Swapping side chains on a nanobody against an archaeal DUF211 protein

The target is a DUF211 domain-containing protein from Archaea, and the sequence here may be just one domain of it.

Target: MFIASYSKKHDVRHNVYIQRMVIDVLKPREVDIIEFSKALGSVDGINEVTTSVTEVDVKTETVKVTVKGSNIDFNIVMKVIEGYGAVIRSIDEVSVSK

Starting nanobody (VHH): EVQLVESGGGLVQAGGSLRLSCAASGSYTLSDFLRWYRQAPGKQRELVASILGASNIRYVDSVKGRFTISRDNAENTLYLQMNSLKPEDTAVYYCWDLPLYTGNAEYWGQGTQVTVSS

Computed backbone of the complex, before any changes:
């Protein structure tokens, strides 16, 4: 189902912003990691992207994607990742602040 | 202000074909990140097909092999070719545009009705 987990309404406190996320992603091997990382870095509110390969398989790579910024919109991050055919396996870390 | 306008919907018998088009109002140029969504009555809007750049094309499993997303940069138009239509494809179809470099604004069309009769 398209963005069923994304479309949930949530009681977001005002003035609390995501500033860092660590996301475990299964990426197709044919997708260029540099291009993938640059696309994430193009998202408004993201200032830094680090993509680390943690496991390599025949068709895929497991990557740890760390995004840092002032106001990260996870819904947009998710759509970019999925646009490359990659799958989010888990969100391993979230840092929020005022 | 930016309006995406879908066209090409209609009533078709099962097994038939339709081609949907999506164009932008004014001088707006469709971005590299485009999608088709659909919403059947009483259901949540769901992704149908996605295109990101030249080569990153994805489909929901239920339409794979039957639908083809494409774009024509010269005509600034997004397309959805729908073949082998089934009654379960009946929905309002929406185009979607996310220009990554412009504040992450999502643009939605107002939709075009597709009705597939059995």
């Amino acid at each position: 189902m398209f963005i069923a987990s994304y479309s949930k309404k949530h009681d977001v406190r005002h003035n609390v912003y995501i500033q860092r996320m660590v996301i475990d992603v299964l990426k197709p091997r044919e997708v260029d990691i540099i291009e993938f990382s640059k696309a994430l870095g193009s998202v408004d509110g993201i200032n830094e992207v680090t993509t680390s390969v943690t496991e390599v398989d025949v068709k895929t790579e497991t990557v740890k994607v760390t995004v840092k910024g002032s106001n990260i919109d996870f819904n947009i991050v998710m759509k970019v990742i999925e646009g490359y055919g990659a799958v989010i396996r888990s969100i391993d870390e979230v840092s929020v602040s005022k | 202000e930016v309006q995406l306008v879908e066209s090409g919907g209609g009533l078709v018998q099962a097994g038939g074909s339709l081609r949907l088009s999506c164009a932008a109002s004014g001088s707006y140029t469709l971005s590299d990140f485009l999608r088709w969504y659909r919403q059947a009555p009483g259901k949540q809007r769901e992704l149908v097909a996605s295109i990101l750049g030249a080569s990153n094309i994805r489909y929901v499993d239920s339409v794979k092999g039957r639908f083809t997303i494409s774009r024509d940069n010269a005509e600034n138009t997004l397309y959805l070719q729908m073949n082998s239509l089934k009654p379960e494809d009946t929905a309002v179809y929406y185009c979607w545009d996310l220009p990554l470099y412009t504040g992450n604004a999502e643009y939605w069309g107002q939709g075009t009705q597709v009705t597939v009769s059995s």

The site is a helical surface with loops at its edges. The target's Ile76, Lys79, Val80, Gly83 and Tyr84 run along one helix, with Gly85 just past its end, while helical Ser42 and loop residue Asp44 form another side. The nanobody reaches it with all three CDRs. Numbering is sequential along each chain and follows no antibody scheme.

All structures and outcomes here are computed, and none comes from an assay. Each mutant is built on the current lead and compared with it, beginning with the starting nanobody. Swaps are always in the binder.

1. L52F/N56R/Y101F is predicted to be an impaired binder. In the lead, CDR2's Leu52 lies against the target's Gly83 and Tyr84, Asn56 also touches Tyr84, and CDR3's Tyr101 rests on the target's Ser42. The mutant enlarges both CDR2 side chains, adds a positive charge and removes a hydroxyl. It has no reliable pose, so the blame can't be assigned.

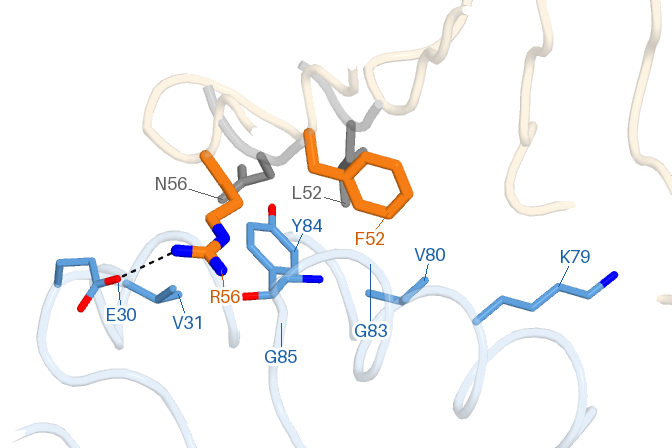
N56R and L52F near the target's Val80, Gly83 and Tyr84, with old side chains gray, new ones orange and target residues blue. Dashes in these pictures mark polar contacts in a single prediction; the text follows the consensus of the predictions, so the two can differ.

2. Predicted binding after L98F is worse than the current lead's. Leu98 in CDR3 makes a hydrophobic contact with the target's Ile76. Phenylalanine keeps that character but is bigger and stiffer, and no convincing complex emerges. The ring may be hard to accommodate among this lead's other side chains.

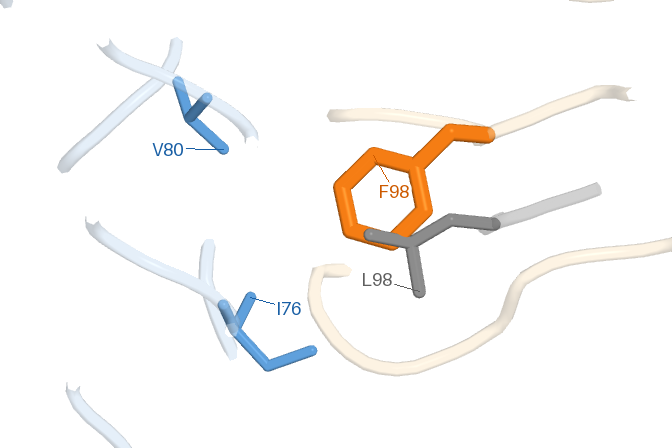
L98F beside the target's Ile76 and Val80.

3. The computed effect of F33Y/N56Q is detrimental. CDR1's Phe33 covers the target's Lys79, Val80 and Gly83, and the binder's Asn56 touches Tyr84. One swap adds a hydroxyl at a largely nonpolar contact, and the other lengthens an amide. Either could disturb the fit, but the mutant's placement is too uncertain to tell.

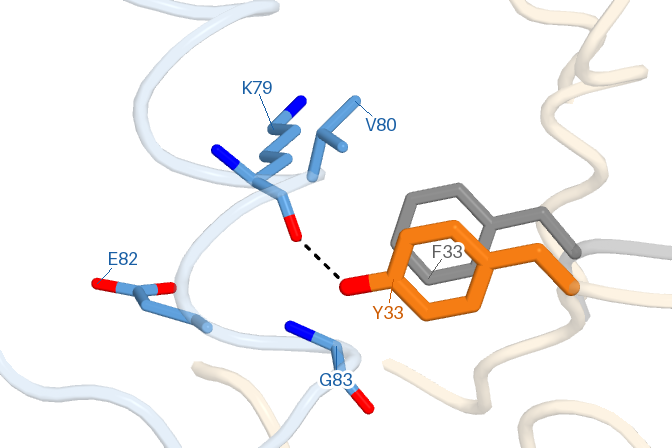
F33Y beside the target's Lys79, Val80 and Gly83.

4. Y101H/G103Y/N104Y, all in CDR3, comes out as a poorer binder in the model. In the lead, Tyr101 meets the target's Ser42, Gly103 grazes Asp44, and Asn104 hydrogen bonds to the Asp44 backbone while touching Asp44 and Ile76. No dependable pose remains. Two new rings and the loss of that amide could plausibly unsettle the loop.

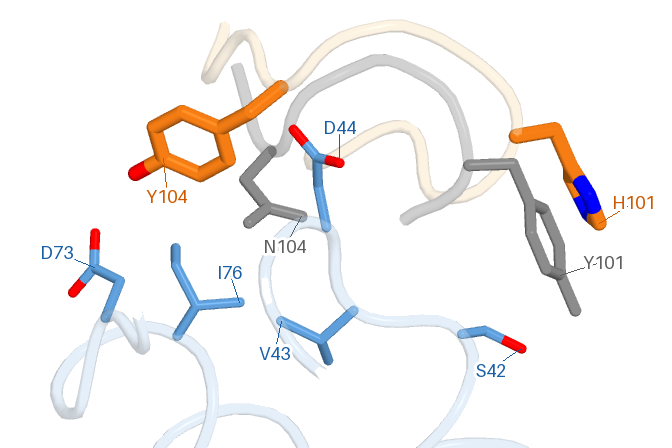
N104Y and Y101H laid onto the earlier design's pose, near the target's Ser42, Asp44 and Ile76.

5. With L52M, predicted binding is about level with the current lead. The flexible methionine keeps leucine's contacts with the target's Gly83 and Tyr84 and also reaches Val80. The pose shifts, and the binder's Phe33 leaves Lys79, Val80 and Gly83 for Ala39. The binder's Ala54 backbone gains a hydrogen bond to the target's Glu35, and its Arg58 now leans on Tyr84. Gains and losses seem to cancel, and the lead stays.

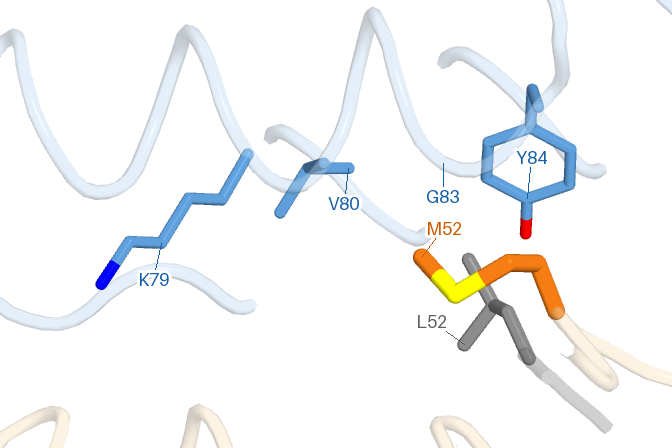
L52M beside the target's Val80, Gly83 and Tyr84.

6. R58L/E106W has an unfavorable predicted effect. CDR2's Arg58 hydrogen bonds to the backbone of the target's Tyr84 and touches Gly85. CDR3's Glu106 forms a salt bridge with the target's Lys79 and touches Ile76. Leucine and tryptophan can't reproduce those polar links, which may be why the model finds no trustworthy pose.

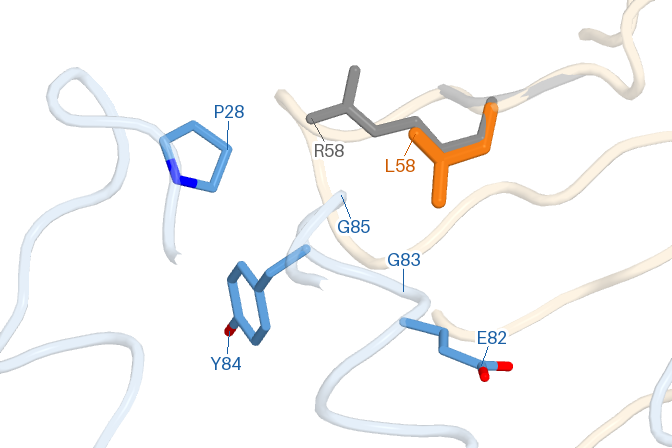
R58L laid onto the earlier design's pose, near the target's Gly83, Tyr84 and Gly85.

7. R58Y gives a weaker predicted binder. This time Arg58, with its bond to the target's Tyr84 backbone, is replaced alone, and again no pose is credible. Tyrosine can donate a hydrogen bond, but its rigid ring may put the hydroxyl in the wrong place for the end of this helix.

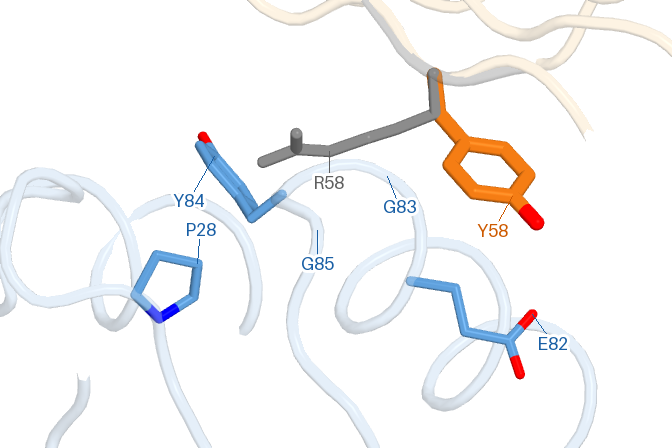
R58Y laid onto the earlier design's pose, near the target's Gly83, Tyr84 and Gly85.

8. Modelled binding after N56V/L100I falls below the current lead's. The binder's Asn56 normally touches the target's Tyr84, and Leu100 in CDR3 touches Val80. Both replacements branch right next to the backbone, which can restrict a loop's shape, and valine also gives up a polar group. With no settled pose, the two effects can't be separated.

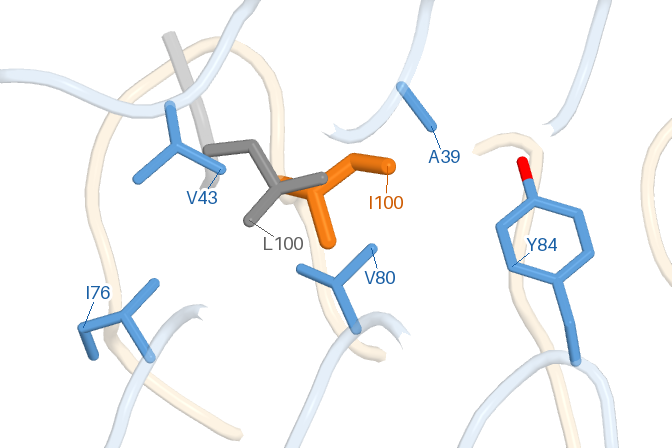
L100I near the target's Ala39, Val43 and Val80.

9. R58N/E106A hurts binding in the prediction. Asparagine is much shorter than the arginine that reaches the target's Tyr84 backbone, and alanine can't form Glu106's salt bridge to the target's Lys79. The complex is again poorly defined. Both mutants lacking Glu106 fare badly, but both also change position 58, so the salt bridge's importance is only an inference.

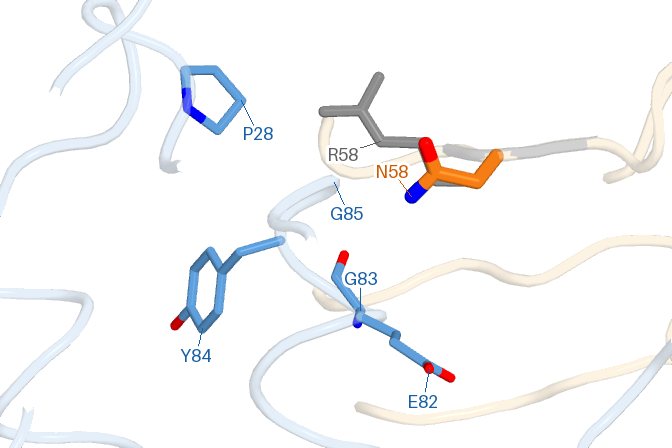
R58N laid onto the earlier design's pose, near the target's Gly83, Tyr84 and Gly85.

10. Y101G is predicted to be an improved binder. Where the tyrosine rested on the target's Ser42, Gly101 makes a backbone-to-backbone hydrogen bond with it. Over in CDR2, Asn56 gains a hydrogen bond to the target's Glu35. Dropping the ring probably lets CDR3 bend closer to the helix, something the earlier phenylalanine and histidine would not offer. This becomes the current lead.

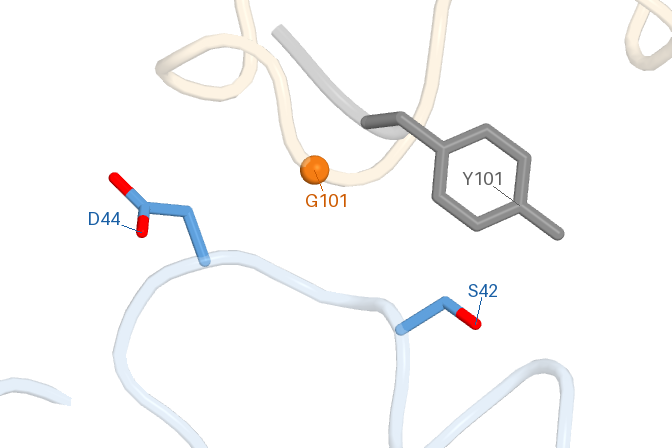
Y101G beside the target's Ser42 and Asp44.

11. Computed binding after L52M/R58N/L98F is worse than the current lead's. Met52 touches the target's Gly83 and Tyr84 just as leucine does, and Phe98 likewise reaches only Ile76. Arg58 rests on the target's Gly85 in this lead, whereas Asn58 merely brushes Gly83, Tyr84 and Gly85. The binder's Phe33 also loses Lys79 and Gly83. The interface appears to loosen with nothing gained in return.

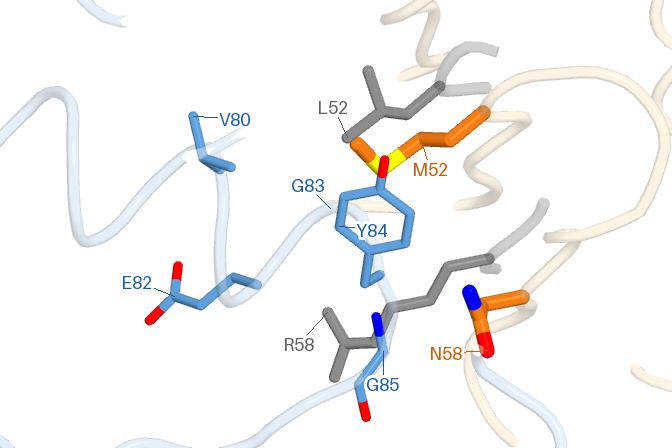
L52M and R58N near the target's Gly83, Tyr84 and Gly85.

12. The predicted effect of R35V/R58N/L98F is strongly favorable. CDR1's Arg35 touches the target's Lys79 and hydrogen bonds to its backbone, while Val35 makes no lasting contact. Yet Asn58 now bonds to the backbones of the target's Gly83 and Tyr84 and lies against Tyr84 and Gly85, and Phe98 spans Ile76 and Val80. The binder's Phe33 trades Lys79 for Tyr84, and framework residues Tyr37 and Leu47 reach the target's Lys79 and Glu82, respectively.

The previous mutant shares R58N/L98F, so the difference lies in having R35V and keeping Leu52. Removing a long, positive side chain next to the target's lysine may let the other residues seat closer, though R35V is never tested alone. All three swaps go into the new lead.

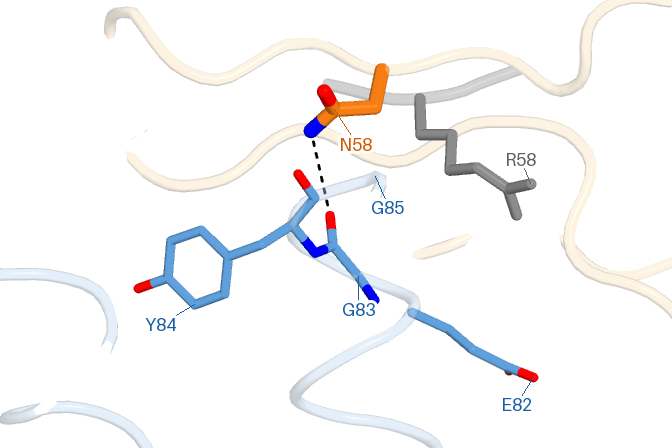
R58N beside the target's Gly83, Tyr84 and Gly85.

13. G103F is a severely impaired binder by prediction. Gly103 in CDR3 only skims the target's Asp44, so it looks like a spot with room for a new contact, but with phenylalanine no reliable pose is found. The loop may need glycine's flexibility or small size here, which would also fit the earlier mutant containing G103Y.

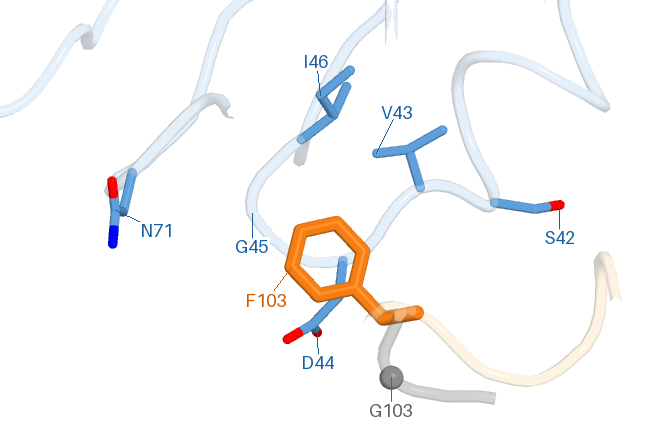
G103F laid onto the earlier design's pose, near the target's Ser42, Val43 and Asp44.

14. Predicted binding after N104D is far below the current lead's. The binder's Asn104 nestles against the target's Val43, Asp44 and Ile76 and hydrogen bonds to the Asp44 backbone. The mutant adopts a different pose, with the backbone of Asp104 bonding to the target's Lys79. Aspartate has nearly the same shape, so the likely trouble is losing the amide's hydrogen bond donor and placing a negative charge beside Asp44.

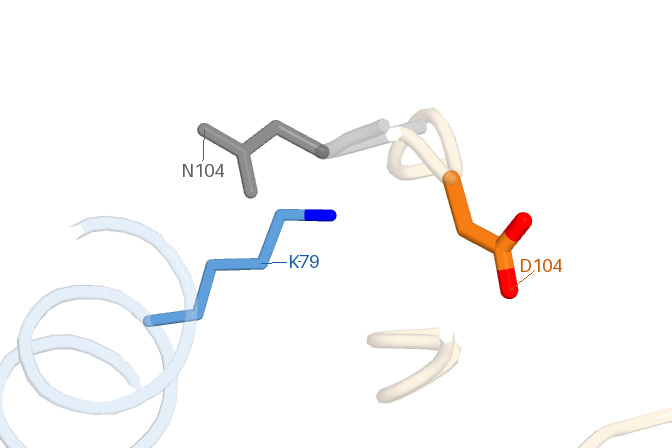
N104D near the target's Lys79, with the old binder laid onto the new pose.

15. L52F has a roughly neutral computed effect. The CDR2 ring keeps leucine's contacts with the target's Gly83 and Tyr84 and adds Val80, but the binder's Phe33 loses those same three residues. Positions 33 and 52 seem to compete for one patch, much as with L52M alone. The lead is unchanged.

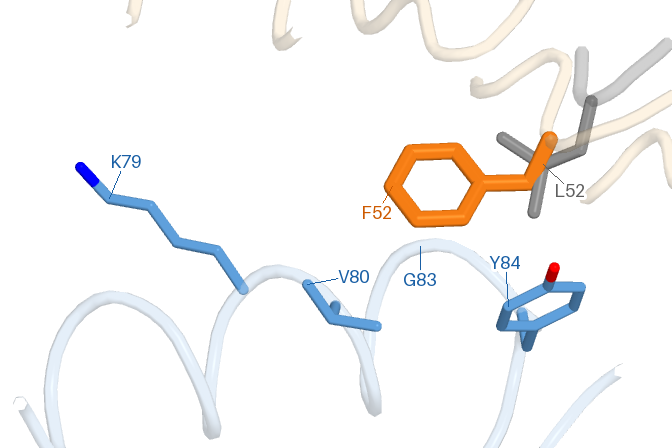
L52F beside the target's Val80, Gly83 and Tyr84.

16. N104Y gives a much weaker predicted binder. The asparagine's fit against the target's Val43, Asp44 and Ile76, with its backbone hydrogen bond, gives way to no well-defined complex. Tyrosine is probably too bulky to do the same job. Taken with N104D, this suggests that the position needs both small size and a neutral amide.

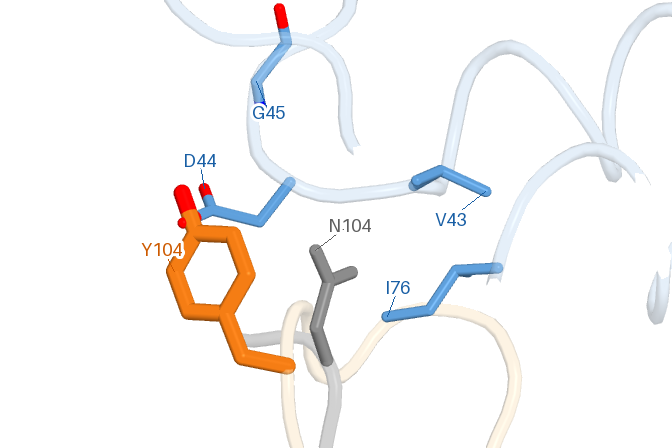
N104Y laid onto the earlier design's pose, near the target's Val43, Asp44 and Ile76.

17. Modelled binding after L52M/L100F is better than the current lead's. In this lead, Leu100 touches the target's Ala39 and Ser42. Phe100 keeps both and extends to Val43 and Val80, bridging the two helices. Met52 adds Val80 to its Gly83 and Tyr84 contacts, while the binder's Phe33 loses all three. The binder's Gly103 backbone gains a hydrogen bond to the target's Asp44, and framework Trp108 meets Lys79. Since L52M alone was neutral earlier, fuller hydrophobic packing by Phe100 is the likelier cause, but it isn't isolated. Both swaps are kept.

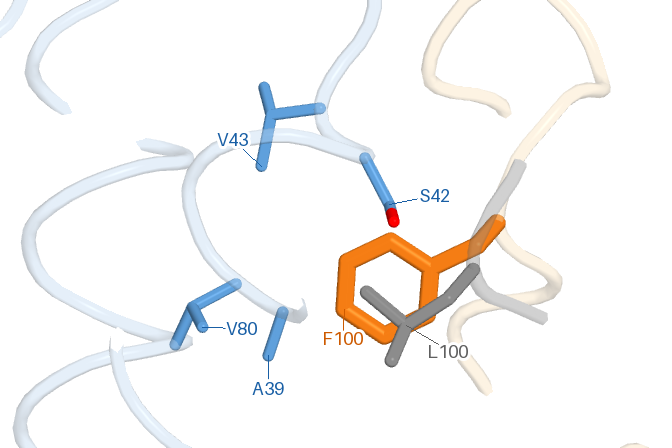
L100F beside the target's Ala39, Ser42, Val43 and Val80.

The best design overall is that last mutant, which carries R35V/L52M/R58N/L98F/L100F/Y101G. It has a confidently modelled interface and is predicted to bind far better than the starting nanobody.

Final sequence: EVQLVESGGGLVQAGGSLRLSCAASGSYTLSDFLVWYRQAPGKQRELVASIMGASNINYVDSVKGRFTISRDNAENTLYLQMNSLKPEDTAVYYCWDFPFGTGNAEYWGQGTQVTVSS

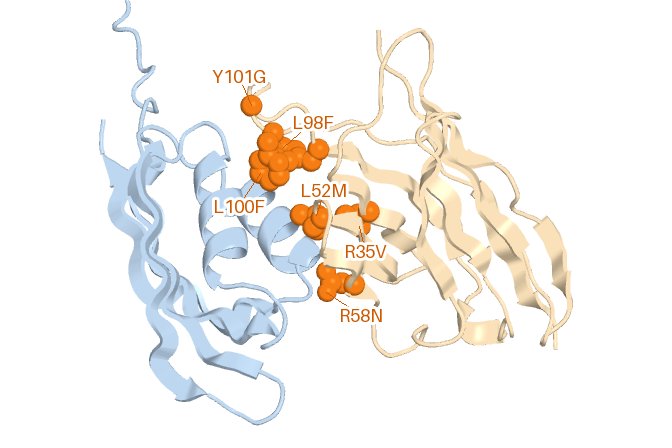
The whole final complex, with the target pale blue, the binder pale orange and side chains that differ from the start as orange spheres.

So what does this target want? The predictions favor hydrophobic cover in the middle of the site: binder Phe98 on the target's Ile76 and Val80, Phe100 across Ala39, Ser42, Val43 and Val80, and Met52 over Val80, Gly83 and Tyr84. Position 52 tolerates leucine, methionine or phenylalanine, while Phe98 appears in an improvement only alongside Val35 and Asn58.

At the edges they favor small polar side chains. The binder's Ser50 and Asn58 bond to the target's Gly83 backbone, Asn56 to Glu35, and Asn104 to the Asp44 backbone. The target's Lys79 is met by the binder's acidic Glu106 and the rings of Trp96 and Trp108, and Glu82 by Leu47. Glycine is preferred at binder positions 101 and 103.

The predictions argue against rings at 103 or 104, a negative charge at 104 and tyrosine at 58, and more tentatively against keeping Arg35 or giving up Glu106. They also favor testing neighboring swaps together, since R58N and L98F appear in both poorer mutants and the best one.